Changing a minibinder against a bacterial response regulator

The target is a response regulator transcription factor from Actinomycetota, and the binder is a helical protein of 64 residues. All structures and changes in binding described here are computed predictions, unconfirmed by measurement.

Target sequence: MVAPQEQKIRVLVVDDDPDFVEAAKVSLAVDRRIEVVGGAASGEEAVKQAAVLRPEVVAMDVVMPGLDGLEATRLIRKDQPECRVVLVSGSIFVERGDEGFEAARAAGASAYVVKSRAVLDLAEVVVSVARSTGNVPTSRPDPEPFSPPNTSR

Starting binder: GKRAQIRAEIDSVEDPEVLRQLLPAFRFPYKILGDISDEEFQQFLQRIREIGAELLRRRRARQQ

Predicted starting complex, target first:
Amino acid sequence: MVAPQEQKIRVLVVDDDPDFVEAAKVSLAVDRRIEVVGGAASGEEAVKQAAVLRPEVVAMDVVMPGLDGLEATRLIRKDQPECRVVLVSGSIFVERGDEGFEAARAAGASAYVVKSRAVLDLAEVVVSVARSTGNVPTSRPDPEPFSPPNTSR
Amino acid sequence: GKRAQIRAEIDSVEDPEVLRQLLPAFRFPYKILGDISDEEFQQFLQRIREIGAELLRRRRARQQ
């Protein structure tokens, strides 16, 4: 019997690389605080799946053919303001520095994770942004969930 | 090298169902080996071991 307070954070994982989707799903699924409710292979599918599954958090790849992750984030956030988005970015997006962060913030993302570190970092970032959503969504995400993972020291 | 270490980790997973669930996580690192440091790679391997242990623990709990 599952305890009543074990309400899991419902997460949708989005990336056009199926190996990444499955790696992220297994790394998230072993966290007792998280339930992976689905996966999507494109920005278009992500928008559709978010409407159907109503996840609390979407882990969204930035660079995808067609509708990219920034635009998909804008669409999901407009339709579901309570849905938090964690962007997952490759090294190129991170190397763009402040421009990448500003684009992510402008799209409405709550945080980001470097894709090469997602198996290590994504679960804690998901939990962090989900807890922060209890305070009210604003044009500025909570500083810690939006900040780069603290492994850059 | 890193490819050999990944293969060793795969070979060390004795439970077939745990291995099946972990295989996608092992395939992704081959795409980023040039982008991660040796330290990050070791952290990745340790994380995969932890995921595998938790998957095995859950299988055993369901059998009870």

The site has two parts. One target helix runs from acidic Asp19, with Asp17 just before it, to hydrophobic Val26 and Val30. A second stretch presents Lys115, Arg117, Val119 and Leu120. The binder meets them with its second and third helices. Every change is made in the binder, and each variant is built on and compared with the current lead, the best design so far.

We begin with Phe44Tyr + Arg58Leu. Phe44 rests on the target's Val119, while Arg58 touches Val30, hydrogen-bonds to the backbone of Ala29 and Val30, and lies near the like-charged Lys8. If tested, this pair should come out ahead of the starting design, and it becomes the current lead. Tyr44 keeps the Val119 contact and Leu58 makes no lasting contact. This comparison alone cannot assign the credit.

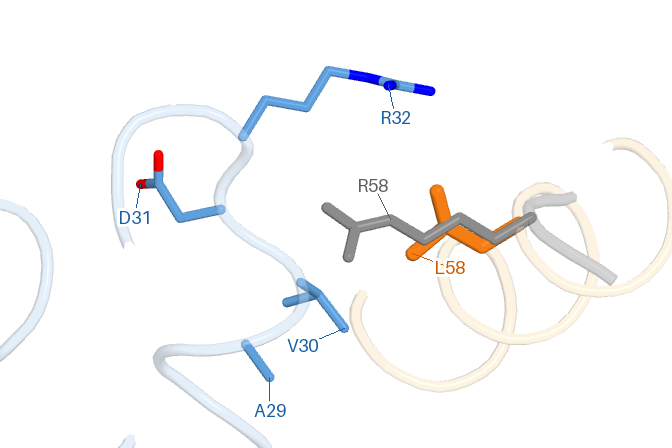
Arg58Leu near target Ala29, Val30, Asp31 and Arg32, with the old side chain gray, the new one orange and the target's residues blue. Dashes in these pictures mark polar contacts in a single prediction; only those that persist from model to model count as bonds in the text.

In Gln21Phe + Ile51Val, Gln21 only grazes the target's Val26, while Ile51 sits against Ser27 and Val30. The binder bearing both is predicted to underperform the current lead badly. Phe21 reaches Val26 and Ala29, but Val51 gives up Ser27, and the binder's Leu55 loses Val26. Looser packing along the third helix may outweigh new contacts on the second.

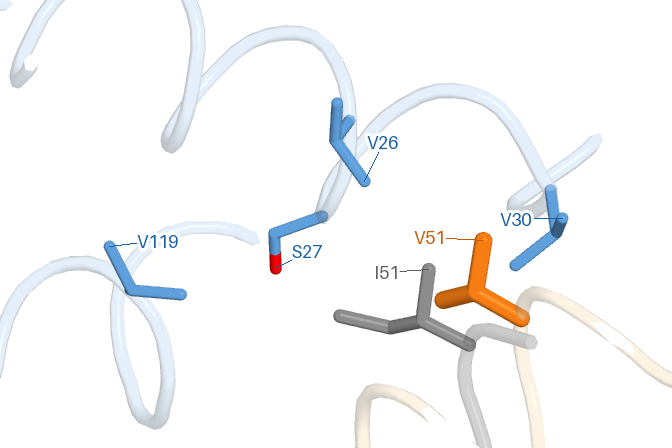
Ile51Val beside target Val26, Ser27, Val30 and Val119.

Arg47Ser replaces a long side chain lying across the target's Val119 and Leu120. It makes predicted binding much weaker. Serine retains only Leu120, suggesting that arginine's long hydrocarbon stem is useful as a packing surface.

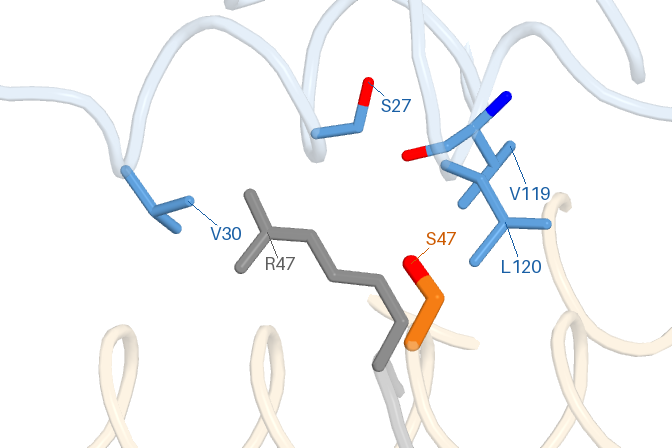
Arg47Ser with target Ser27, Val30, Val119 and Leu120.

Glu40Met alters a residue that forms a salt bridge with the target's Arg117. The substitution is about neutral for predicted affinity, so the lead stays. Methionine leans against Arg117 instead, perhaps compensating, while the binder's Arg27 loses its bridge to Asp19 and Leu55 leaves Val26.

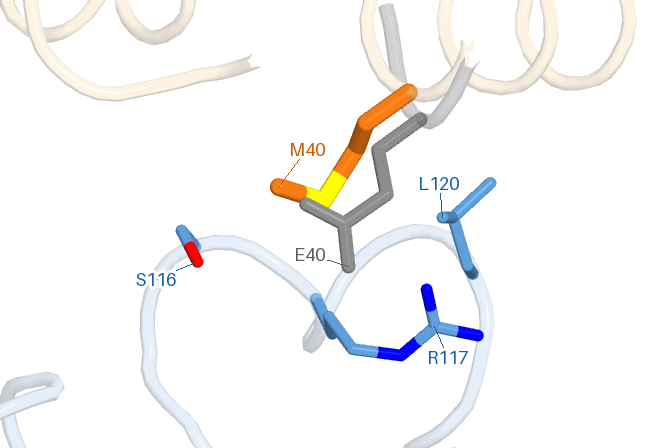
Glu40Met near target Ser116, Arg117 and Leu120.

Arg47Val returns to the residue covering the target's Val119 and Leu120. If tested, it should fall far behind the current lead. No reliable bound arrangement emerges. Valine is hydrophobic but short, and probably lacks arginine's reach.

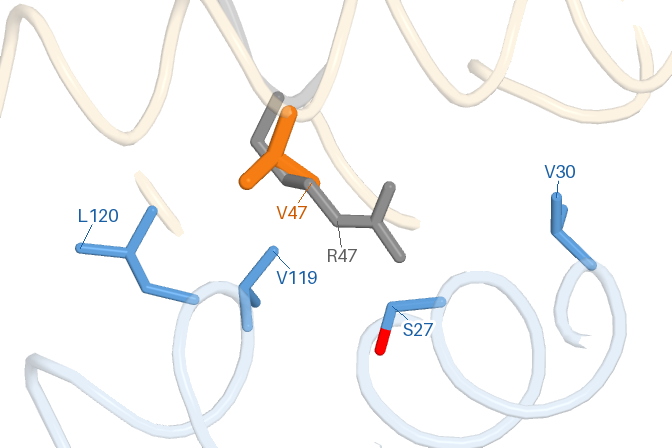
Arg47Val with target Ser27, Val30, Val119 and Leu120.

Leu55Phe enlarges a side chain touching the target's Val26 and Val30. This binder is predicted to underperform the current lead. Phenylalanine touches the same valines, and the binder's Phe28 gains Ala23, so the contacts do not explain the drop.

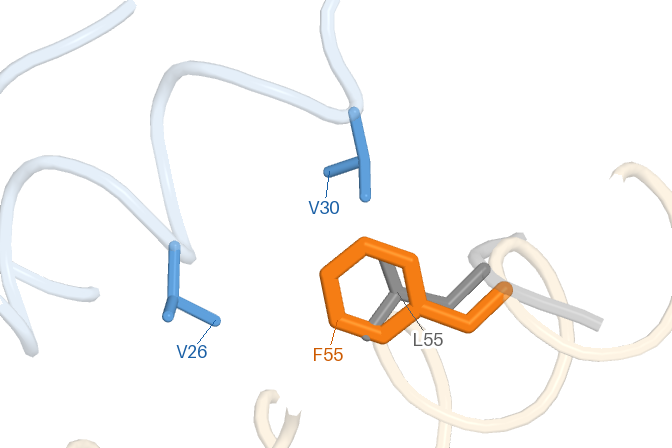
Leu55Phe beside target Val26 and Val30.

Phe28Arg exchanges a ring nestled against the target's Phe20 and Lys115. It makes modelled binding far weaker, and the binder's placement becomes uncertain. A positive charge plausibly suits neither the hydrophobic Phe20 nor the positive Lys115.

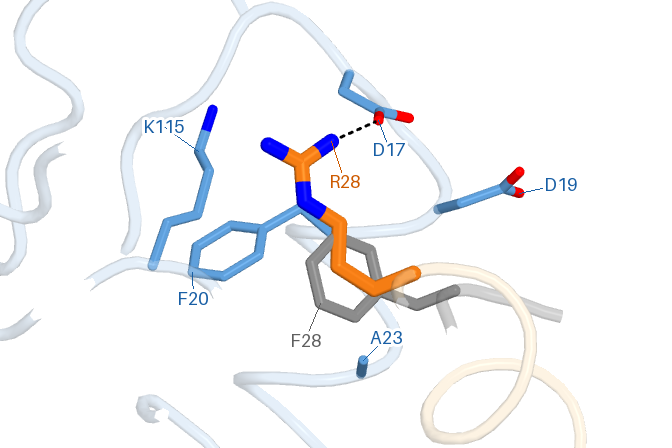
Phe28Arg among target Asp17, Asp19, Phe20, Ala23 and Lys115.

Ile51Gln changes the residue seated on the target's Ser27 and Val30. The substitution sharply reduces predicted affinity and leaves no dependable model of the complex. A polar amide is probably costly to bury beside valine.

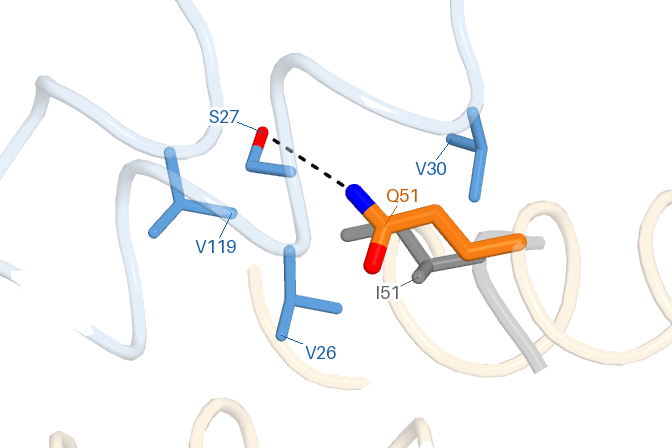
Ile51Gln beside target Val26, Ser27, Val30 and Val119.

Tyr44Asp replaces the ring resting on the target's Val119. If tested, it should finish well behind the current lead. The binder finds no convincing position, likely because a small, charged side chain cannot cover a hydrophobic spot as phenylalanine and tyrosine do.

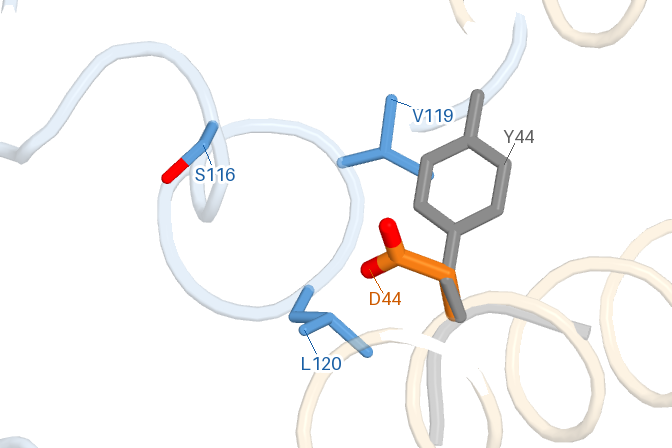
Tyr44Asp, laid onto the earlier design's pose, near target Ser116, Val119 and Leu120.

Arg47Gln + Ile51Val changes both the contact with the target's Val119 and Leu120 and the one with Ser27 and Val30. The binder bearing this pair is expected to do far worse than the current lead, and its docking is unclear. Both side chains shrink, which may thin the interface, but their effects cannot be separated.

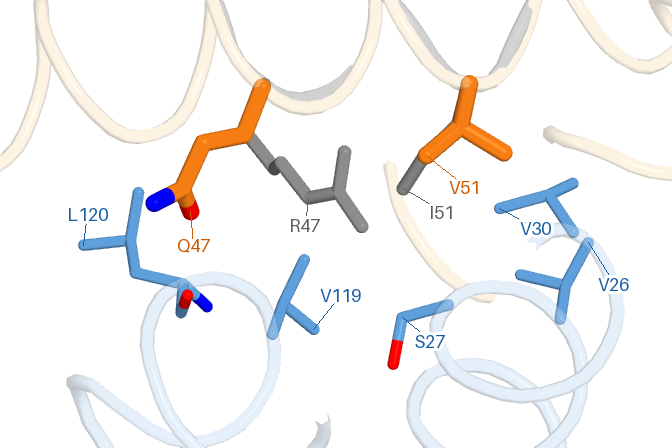
Arg47Gln + Ile51Val, laid onto the earlier design's pose, with target Val26, Ser27, Val30, Val119 and Leu120.

In Ala25Ile + Arg47Met, Ala25 just brushes the target's Ala23, and Arg47 covers Val119 and Leu120. The pair makes predicted binding much weaker, with no trustworthy complex to inspect. Isoleucine may crowd the target, or methionine, though long, may miss something arginine's charged tip supplies.

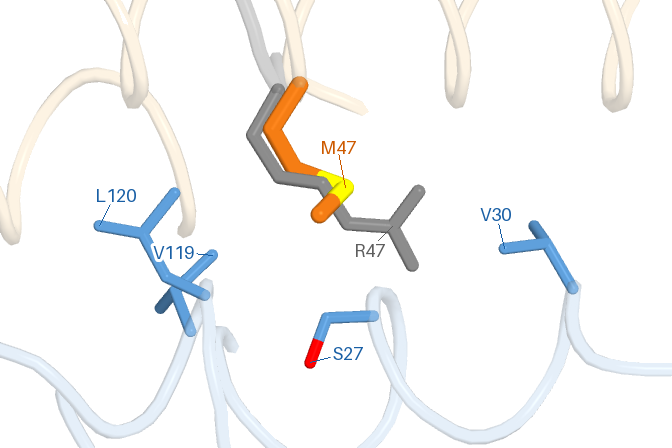
Arg47Met with target Ser27, Val30, Val119 and Leu120.

Phe28Met revisits the ring against the target's Phe20 and Lys115. The substitution leaves predicted affinity about the same and is not kept. Methionine holds Phe20 and trades Lys115 for Asp19. Taken with the arginine result, this suggests that hydrophobic bulk matters here more than aromaticity.

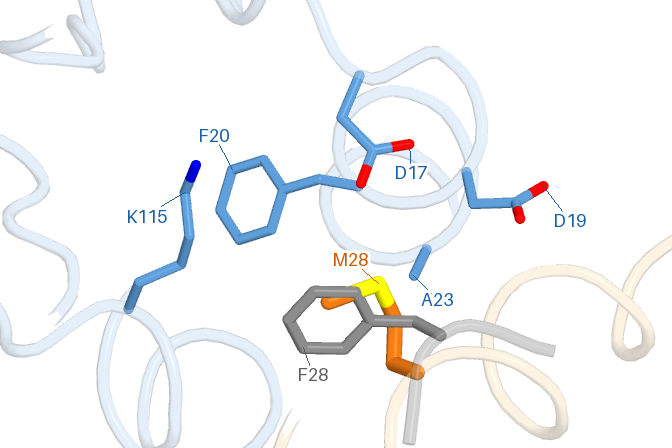
Phe28Met among target Asp17, Asp19, Phe20, Ala23 and Lys115.

Gln21Glu adds a charge to a residue that skims the target's Val26. If tested, it should come out roughly level with the current lead, which stays. Glutamate makes equally little contact, so its charge probably remains in water.

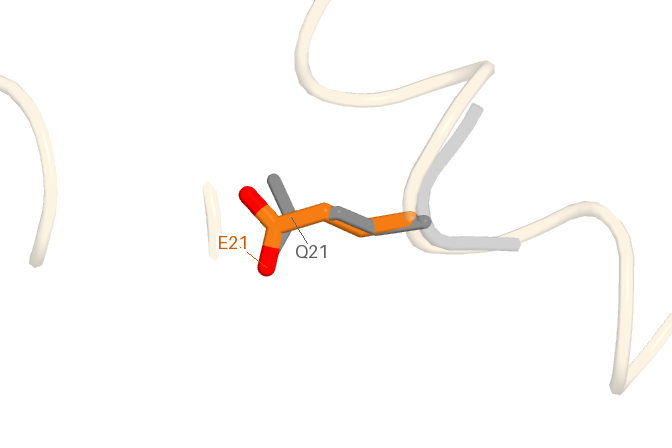
Gln21Glu on the binder, with no target residue close enough to be drawn.

Arg27Tyr replaces the salt-bridge partner of the target's Asp19. This binder is predicted to perform like the current lead and is set aside. Tyrosine hardly reaches Asp19, suggesting that the bridge adds little, perhaps because the binder's Lys31 also pairs with that aspartate.

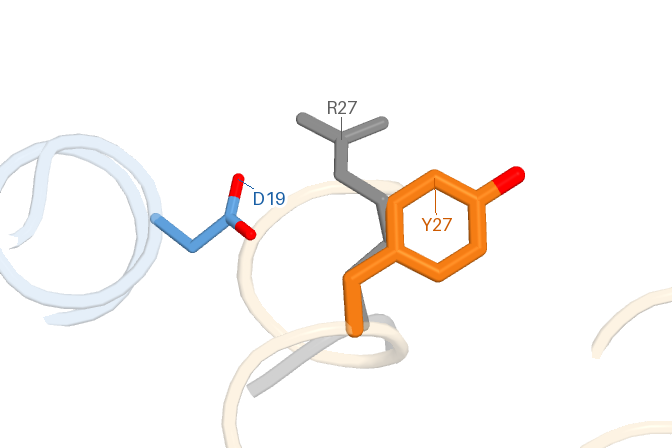
Arg27Tyr beside target Asp19.

Glu54Pro changes a third-helix residue lying against the target's Val30. It makes computed binding far weaker, and no clear binding mode remains. Proline cannot donate a backbone hydrogen bond and probably distorts this helix, which carries much of the interface.

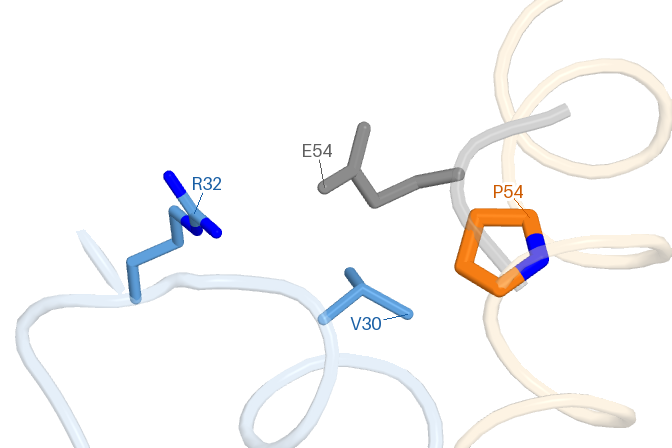
Glu54Pro near target Val30 and Arg32.

Leu58Arg restores the original residue where leucine has no consistent contact with the target. The substitution enhances predicted affinity and becomes the current lead. Arginine again touches the target's Val30 and hydrogen-bonds to the backbone of Ala29 and Val30, probably capping the carbonyls exposed at the end of that helix. Only Phe44Tyr now differs from the start, so it accounts for the earlier gain, although its unchanged contact does not show why.

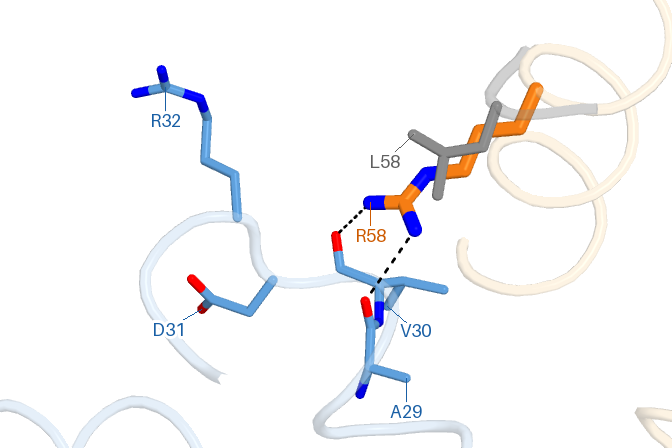
Leu58Arg near target Ala29, Val30, Asp31 and Arg32.

Pro29Leu changes a second-helix residue that makes no stable contact with the target. If tested, it should come out ahead of the current lead, and it is carried forward. Leucine also stays off the target, but the binder's Arg47 gains a hydrogen bond to the backbone of target Ser27, while Lys31 packs less against Asp17. The benefit seems indirect, perhaps from a more regular helix once proline is gone.

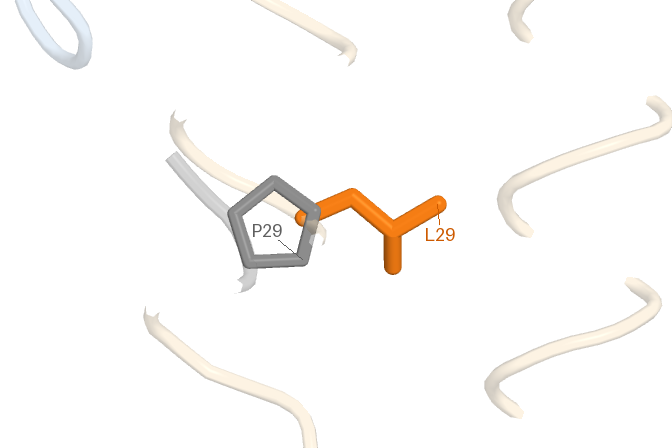
Pro29Leu on the binder, with no target residue near enough to be drawn.

Lys31Glu + Glu40Gly alters the residues that form salt bridges to the target's Asp17 and Asp19 and to Arg117, respectively. The binder bearing both is predicted to perform much like the current lead, which stays. Glu31 now faces like charges, and Gly40 scarcely meets Arg117 or Leu120. These bridges may contribute little, possibly because water competes for them.

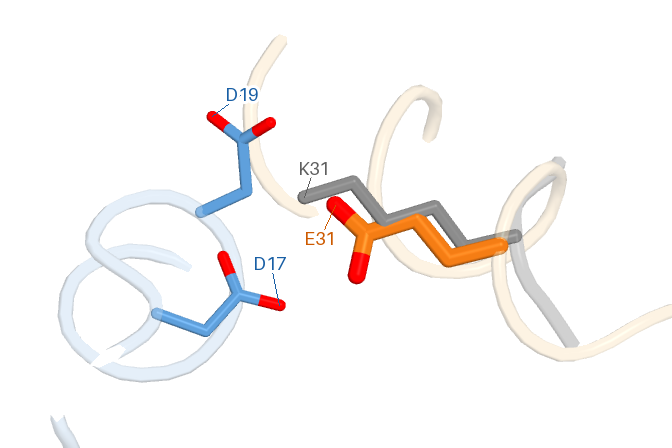
Lys31Glu beside target Asp17 and Asp19.

The best design overall carries Pro29Leu + Phe44Tyr. It is predicted to bind far better than the start, and its interface is modelled with confidence.

Final binder: GKRAQIRAEIDSVEDPEVLRQLLPAFRFLYKILGDISDEEFQQYLQRIREIGAELLRRRRARQQ

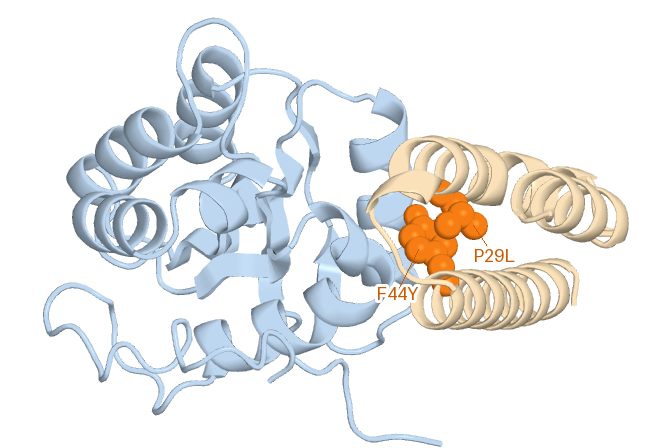
The whole final complex, with the target pale blue, the binder pale orange and the side chains that differ from the start as orange spheres.

For this target, the predictions favor a binder that covers the hydrophobic patches with well-fitted side chains. Tyr44 suits the target's Val119, Ile51 and Leu55 suit Val26 and Val30, and phenylalanine or methionine at binder position 28 suits Phe20. They also favor arginine at 47, to span the target's Val119 and Leu120 and reach the Ser27 backbone, and at 58, to bond with the backbone of Ala29 and Val30. Away from the contact surface, leucine is preferred to proline at binder position 29.

The salt bridges from binder positions 27, 31 and 40 appear more open to change. The predictions argue against shortening Arg47, placing a charge at 28 or 44, making 51 polar, enlarging 55 to phenylalanine, or putting proline into the third helix at 54.